Researcher: The surface this nanobody covers is a mostly helical patch on a TfoX/Sxy family protein from an uncultured Thiothrix species.

The target's sequence: MSNYSEYALYLLEQLEVLGGIQMKRMFGGVCFTQYGLAFAIMPNEGLYFVVDELTRPQYEAYGMSCFAYDTKKSRVQVRRYFAVPEEVLADHGILLRWAKAAIQSARNTPTKASKRKAIQL

The starting binder: QVQLQESGGGLVQPGGSLRLSCAASGSIFSIFLMGWYRQVPGKERELVATINSAGKTYFADSARGRFTISRGNAKNTVYLQMNNLKPEDTAVYYCWSLSRERGPIATWGQGTQVTVSS

The two are predicted to dock like this:
């Protein structure tokens, strides 16, 4: 039995043309990185891309929401990651351009972990 | 590569109607989503409505039921029909679009003023 879903493996294949793409396990799902920089997550079978102030409105215009999960105390919203619209997923060329934009958003809005990695490189 | 030009704004009484138009030019065959945002001075812009290349529409809650969005026969023109207008609909209305080659980076028009006032 594969450790990754068929859909996750399909997305990896689609994204590999960008170069330096890796898929890694995360809590209950997968994370996609380019040269170690995280730009996408699949916490379940839904794909989410990193957004910034320039790109977030376009996801919202599709009615997409940020990734969210429940804890014992509250619902946590992860506003860094927004669901990828079905129309984007359905077109390889559009998907790649949105993935490139997510990578750029990740570069422009580094987390503590990604800052440390960028310095080493 | 895409330019957007709005028209149809103006002054209207409460309960009235307006039809906004947005004409796209340039690389129009790559456009796959068009729509409208609006902005009240001093506030963040907000989504009003969108329409994709297949004619599927999406509306913000504030617009649902009162506004409709449609495309012209050529897919380079979009219309926003606004009915039963209220003073809170007063804003600058911006056309915007997404095209295949730009990813999630929108093209914006210059805006058209809509004023709902007696």

Modeller: Every structure and binding outcome here is a computational estimate, and none has been measured. Numbering runs sequentially along each chain, without an antibody scheme. Each trial makes replacements in the template, meaning the best binder so far.

Researcher: Binder Arg100, in CDR3, forms a salt bridge with target Asp91 and rests against Ile94. With aspartate in place of Arg100, is binding more or less avid?

Modeller: Less avid, the prediction suggests, so the template stays. No reliable pose emerges, but reversing the charge presumably sacrifices the attraction to target Asp91.

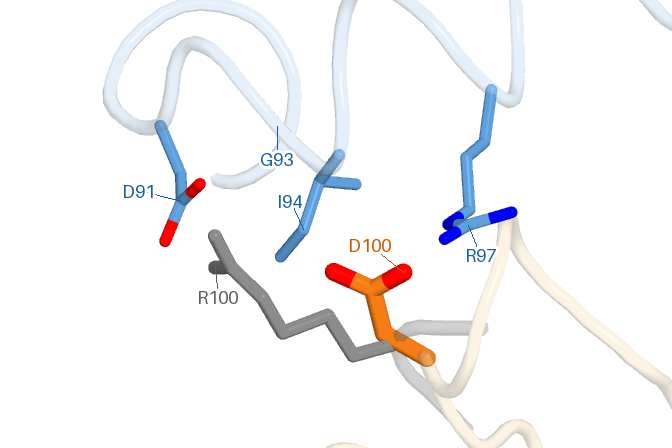
Aspartate (orange) in place of Arg100 (gray), overlaid on the template's pose, with target Asp91, Ile94 and Arg97 in blue. Each close-up shows one of several predicted models, with close polar atoms joined by dashes; some don't hold up in repeat predictions, and the text doesn't count them.

Researcher: Binder Pro104, also in CDR3, nestles against target Thr55, Trp98 and Ala101. Weaker or stronger with leucine in its place?

Modeller: Weaker, as modelled, with an uncertain pose. Proline's compact ring may both fit this surface and restrain the loop in a way leucine cannot.

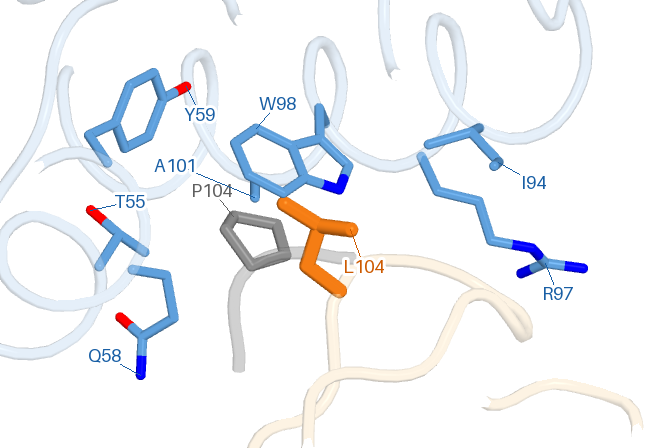
Leucine in place of Pro104, overlaid on the template's pose near target Thr55, Trp98 and Ala101.

Researcher: Binder Leu33, in CDR1, touches target Tyr62. Does alanine in place of Leu33, together with leucine in place of Pro104, hurt binding?

Modeller: Yes, it hurts predicted binding, and the contacts are unresolved. Alanine may fall short of the tyrosine, but the proline replacement already loses by itself.

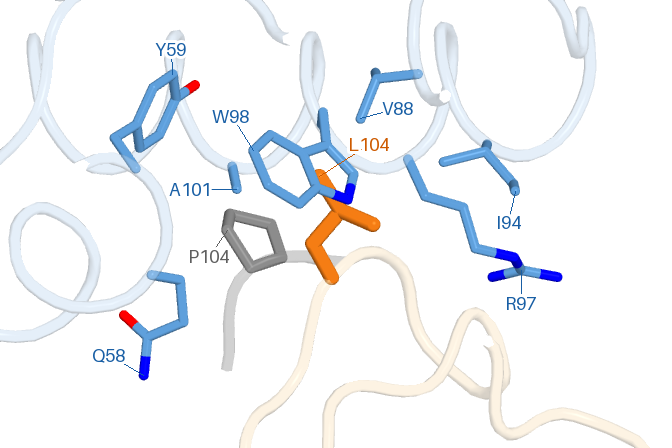
Leucine in place of Pro104, superimposed beside target Gln58, Trp98 and Ala101.

Researcher: Suppose aspartate in place of Arg100 comes with leucine in place of Pro104, altering the contacts with target Asp91 and Trp98. What happens?

Modeller: Computed binding decreases. The binder has no dependable placement, and neither replacement appears to rescue the other.

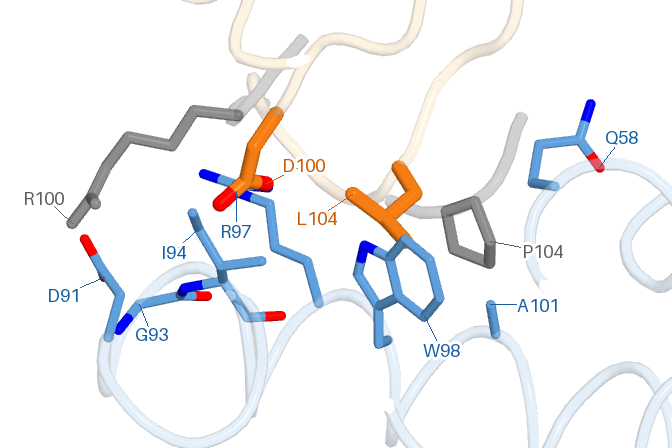
Leucine in place of Pro104 and aspartate in place of Arg100, overlaid near target Asp91, Arg97 and Trp98.

Researcher: Binder Tyr58, in CDR2, lies against target Gly63. Would asparagine in place of Tyr58, plus leucine in place of Pro104, give me a better binder?

Modeller: No, a worse one is predicted, with no trustworthy pose. Glycine leaves backbone exposed for a flat ring to cover, which asparagine may do poorly, though its effect isn't isolated.

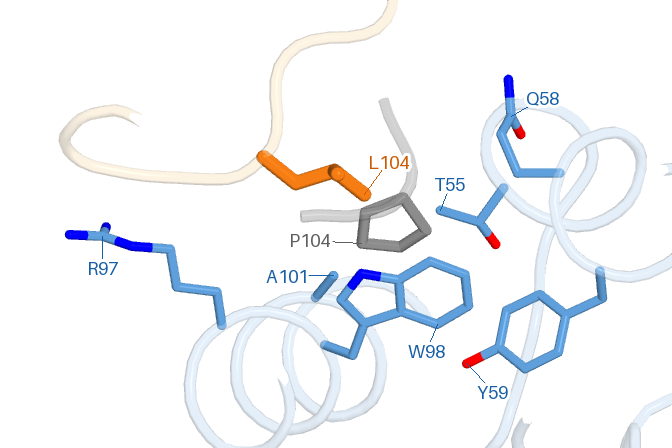
Leucine in place of Pro104, laid onto the template's pose by target Thr55, Gln58 and Trp98.

Researcher: Take asparagine in place of Tyr58 and aspartate in place of Arg100, the partners of target Gly63 and Asp91. More or less avid?

Modeller: Less avid, by the prediction. The geometry is uncertain, but two separate contact sites are probably disturbed. The starting design remains the template.

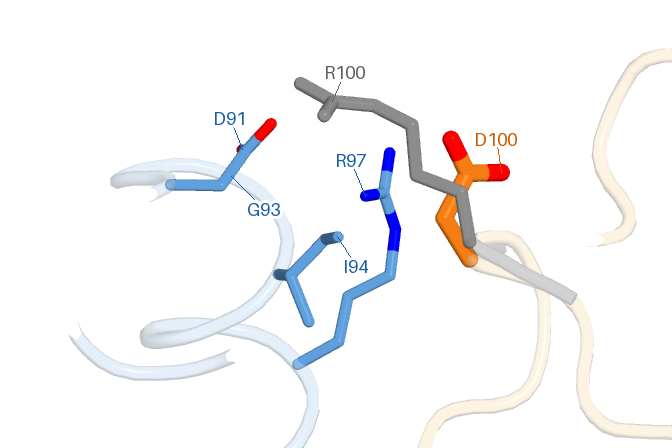
Aspartate in place of Arg100, with target Asp91, Ile94 and Arg97.

Researcher: Binder Arg102, in CDR3, only grazes target Arg97. Weaker or stronger with glycine in its place?

Modeller: Stronger, as computed, and this becomes the template. Gly102 makes no consistent contact, so contacts don't explain the gain. Removing a positive charge near target Arg97 may ease repulsion.

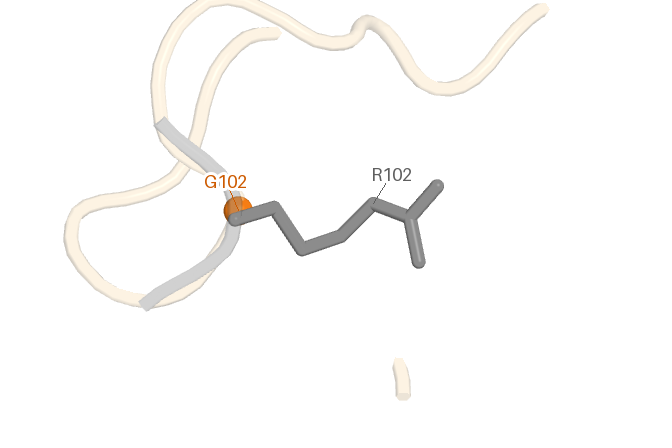
Glycine in place of Arg102, with no target residue near enough to draw.

Researcher: Binder Asn52, in CDR2, hydrogen-bonds to target Glu87, and binder Ala106, in CDR3, touches target Gln58. Does threonine in place of Asn52, with asparagine in place of Ala106, hurt?

Modeller: Yes, predicted binding suffers badly, and no pose is convincing. Threonine may not reach the glutamate, but this trial cannot separate the replacements.

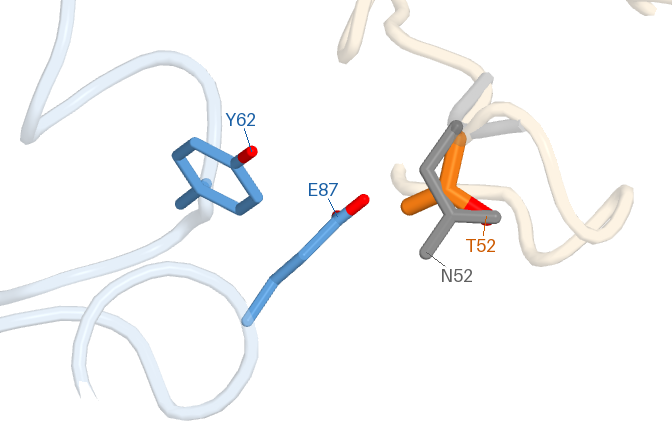
Threonine in place of Asn52, overlaid near target Tyr62 and Glu87.

Researcher: With Gly102 in the template, what happens with leucine alone in place of Pro104, the ring against target Trp98?

Modeller: Expected binding falls sharply. Leucine's contacts can't be assigned, but a loop with an extra glycine may depend even more on proline's stiffness.

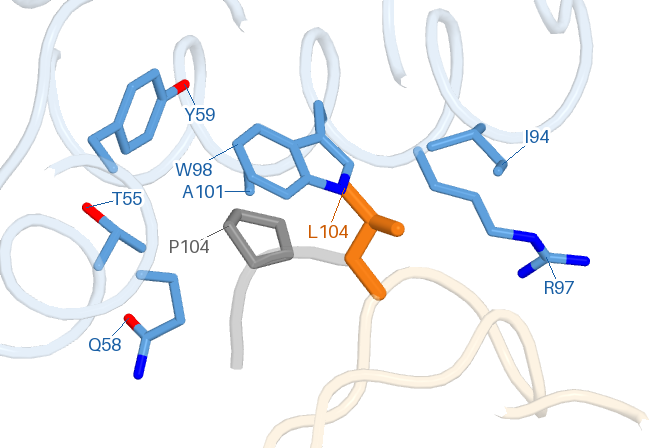
Leucine in place of Pro104, superimposed near target Thr55, Trp98 and Ala101.

Researcher: Would this template be better with leucine in place of Pro104 and asparagine in place of Tyr58, which covers target Gly63?

Modeller: No, it is predicted to be far worse, without a settled pose. Losing the proline could be explanation enough.

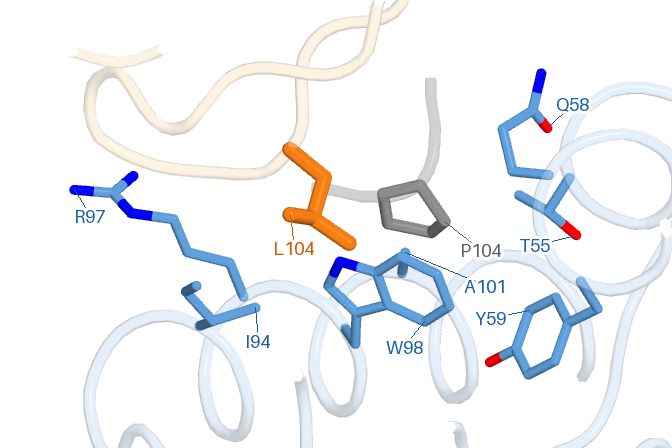
Leucine in place of Pro104, overlaid beside target Gln58, Arg97 and Trp98.

Researcher: And with leucine in place of Pro104 alongside threonine in place of Asn52, the partner of target Glu87, is binding more or less avid?

Modeller: Much less avid in the model, and the interface is unclear. Threonine evidently doesn't compensate for the missing proline, and its own cost remains unknown.

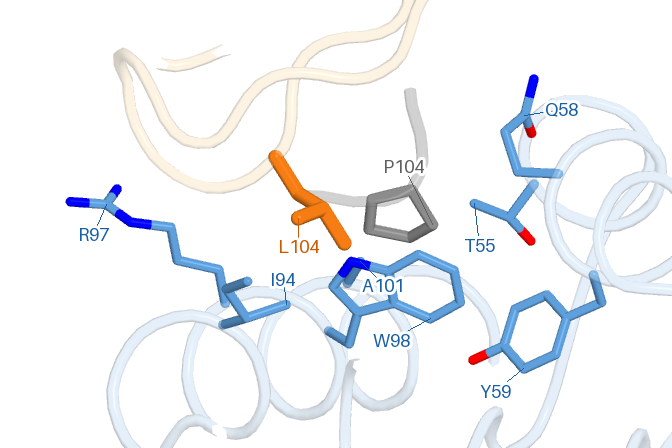
Leucine in place of Pro104, laid onto the template's pose near target Ile94, Trp98 and Ala101.

Researcher: In CDR3, Glu101 hydrogen-bonds through its backbone to target Arg97, while binder Ile105 brushes target Leu54, Thr55 and Gln58. Weaker or stronger with aspartate in place of Glu101 and threonine in place of Ile105?

Modeller: Far weaker, as predicted, so the template stands. Without a reliable pose, I can only suggest that a shorter acid or a less hydrophobic side chain unsettles the loop.

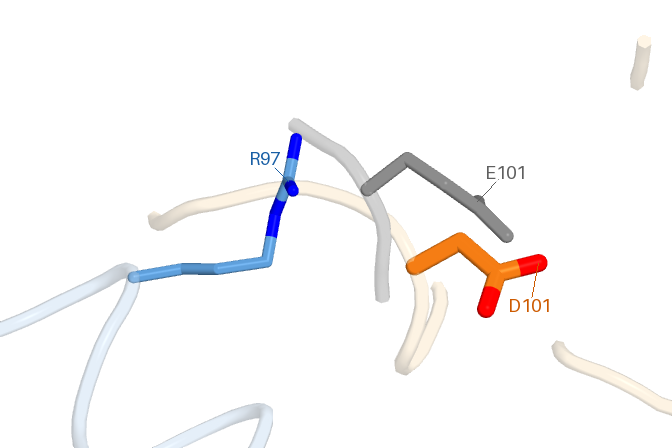
Aspartate in place of Glu101, with target Arg97.

Researcher: The template's Arg100 meets target Asp91 and Ile94, and its backbone bonds to target Arg97. Binder Ala106 touches target Gln58. Does aspartate in place of Arg100, with asparagine in place of Ala106, hurt?

Modeller: No, it helps predicted binding, and both enter the template. Asp100 lies against target Arg97 and forms a salt bridge with it, while Asn106 hydrogen-bonds to target Gln58. Elsewhere, binder Glu44 gains a salt bridge to target Arg79, and binder Trp96 and Pro104 pick up target Pro57 and Gln58, respectively. Binder Phe32 loses target Tyr62 and Trp98, and binder Glu101 loses its backbone bond.

The new polar pairings plausibly outweigh those losses. Both replacements appear in earlier losing trials, so the benefit probably depends on context, and neither earns sole credit.

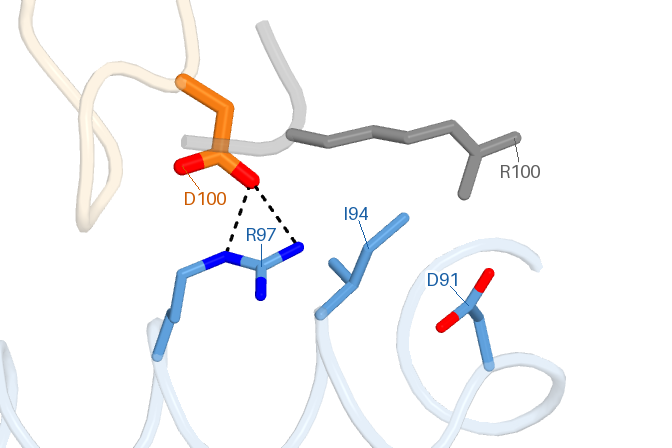
Aspartate in place of Arg100, beside target Asp91, Ile94 and Arg97.

Researcher: Binder Leu33 rests on target Tyr62, and binder Gly102 now skims target Arg97. What happens with arginine in place of Leu33 and glutamate in place of Gly102?

Modeller: Computed binding increases greatly, making this the template. Arg33 lies along target Ala61 and Tyr62 and forms a salt bridge with target Glu87. Its long stem seems to preserve leucine's packing while its tip adds a charge pairing. Glu102 hardly contacts target Arg97, though their opposite charges could contribute too.

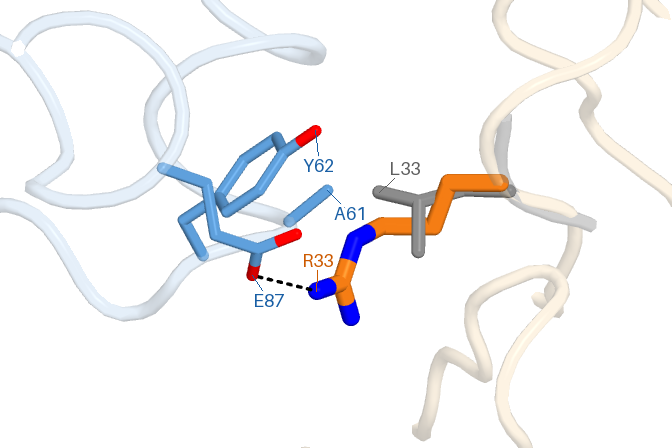
Arginine in place of Leu33, with target Ala61, Tyr62 and Glu87.

Researcher: Binder Tyr58 covers target Gly63, and Leu98, in CDR3, sits against target Gln58 and Trp98. Would leucine in place of Tyr58 and glycine in place of Leu98 give a better binder?

Modeller: No, a much worse one is expected, so neither is kept. Leu58 touches target Ala61 instead, and Gly98 scarcely reaches target Gln58. Binder Phe32 loses target Ile94, and binder Asp100 loses target Arg97. Backbone bonds form from binder Ser99 and Glu101 to target Gln58 and Arg97, and binder Pro104 meets target Thr55, but these don't compensate. Glycine probably leaves a hollow and lets the loop shift, though losing the tyrosine may also matter.

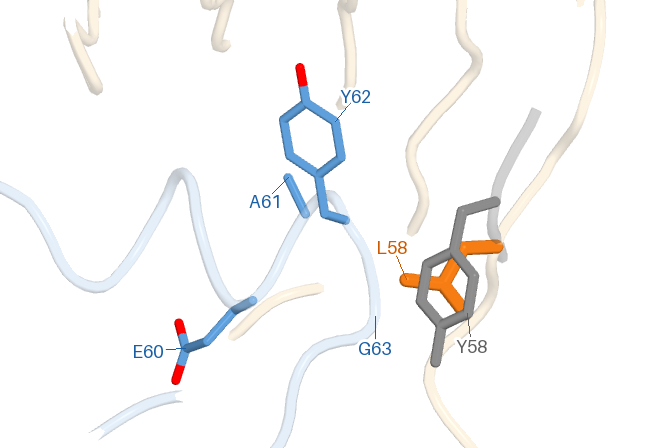
Leucine in place of Tyr58, with target Ala61, Tyr62 and Gly63.

Researcher: Weaker or stronger with phenylalanine in place of Leu98, against target Gln58 and Trp98, and leucine in place of Gly103, a CDR3 residue just grazing target Arg97?

Modeller: Far weaker in the prediction, leaving the template unchanged. No credible pose emerges. Either bulkier side chain could crowd the interface, or the loop may need glycine's freedom to turn.

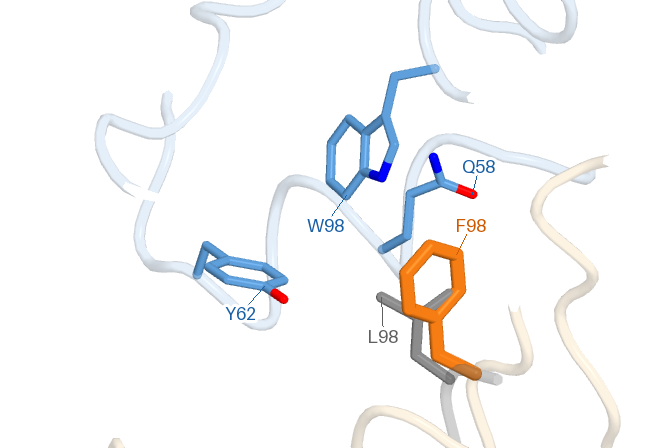
Phenylalanine in place of Leu98, with target Gln58, Tyr62 and Trp98.

Researcher: Binder Asn106 hydrogen-bonds to both the backbone and side chain of target Gln58. Does leucine in place of Asn106 hurt, together with phenylalanine in place of Tyr58, over target Gly63?

Modeller: Yes, modelled binding drops steeply, and the pose is doubtful. Leucine cannot make asparagine's hydrogen bonds, a likely cause, although tyrosine's lost hydroxyl may contribute.

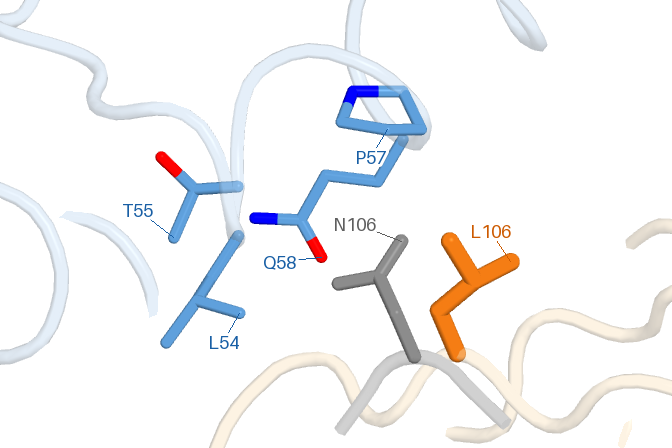
Leucine in place of Asn106, with target Thr55, Pro57 and Gln58.

Researcher: Which design is best overall?

Modeller: The template carrying Arg33, Asp100, Glu102 and Asn106. It is predicted to bind far better than the start, with a confidently modelled interface.

Its sequence: QVQLQESGGGLVQPGGSLRLSCAASGSIFSIFRMGWYRQVPGKERELVATINSAGKTYFADSARGRFTISRGNAKNTVYLQMNNLKPEDTAVYYCWSLSDEEGPINTWGQGTQVTVSS

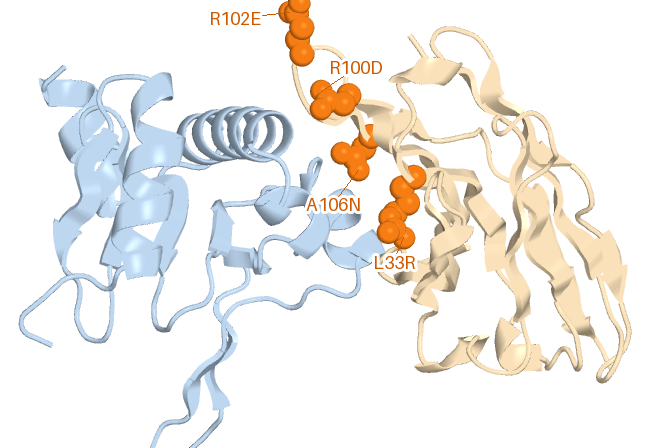
The final complex, with the target pale blue, the binder pale orange and side chains differing from the start as orange spheres.

Researcher: What does this target want from a binder?

Modeller: The predictions favor close-fitting nonpolar side chains on its helices: binder Leu98 and Pro104 against target Gln58 and Trp98, binder Trp96 and Leu47 on target Ala61, and binder Phe32 on target Ile94. Binder Tyr58 adds a ring over target Gly63.

Around these they favor complementary polar groups: a long positive side chain at binder position 33 for target Glu87, acids at 100 and 44 for target Arg97 and Arg79, and an amide at 106 for target Gln58.

They argue against leucine at binder position 104, arginine at 102, and aspartate at 100 as a lone change to the starting design. Much smaller or larger residues at 98, and replacements of Tyr58 or Asn52, also look unfavorable, though that evidence comes only from paired replacements.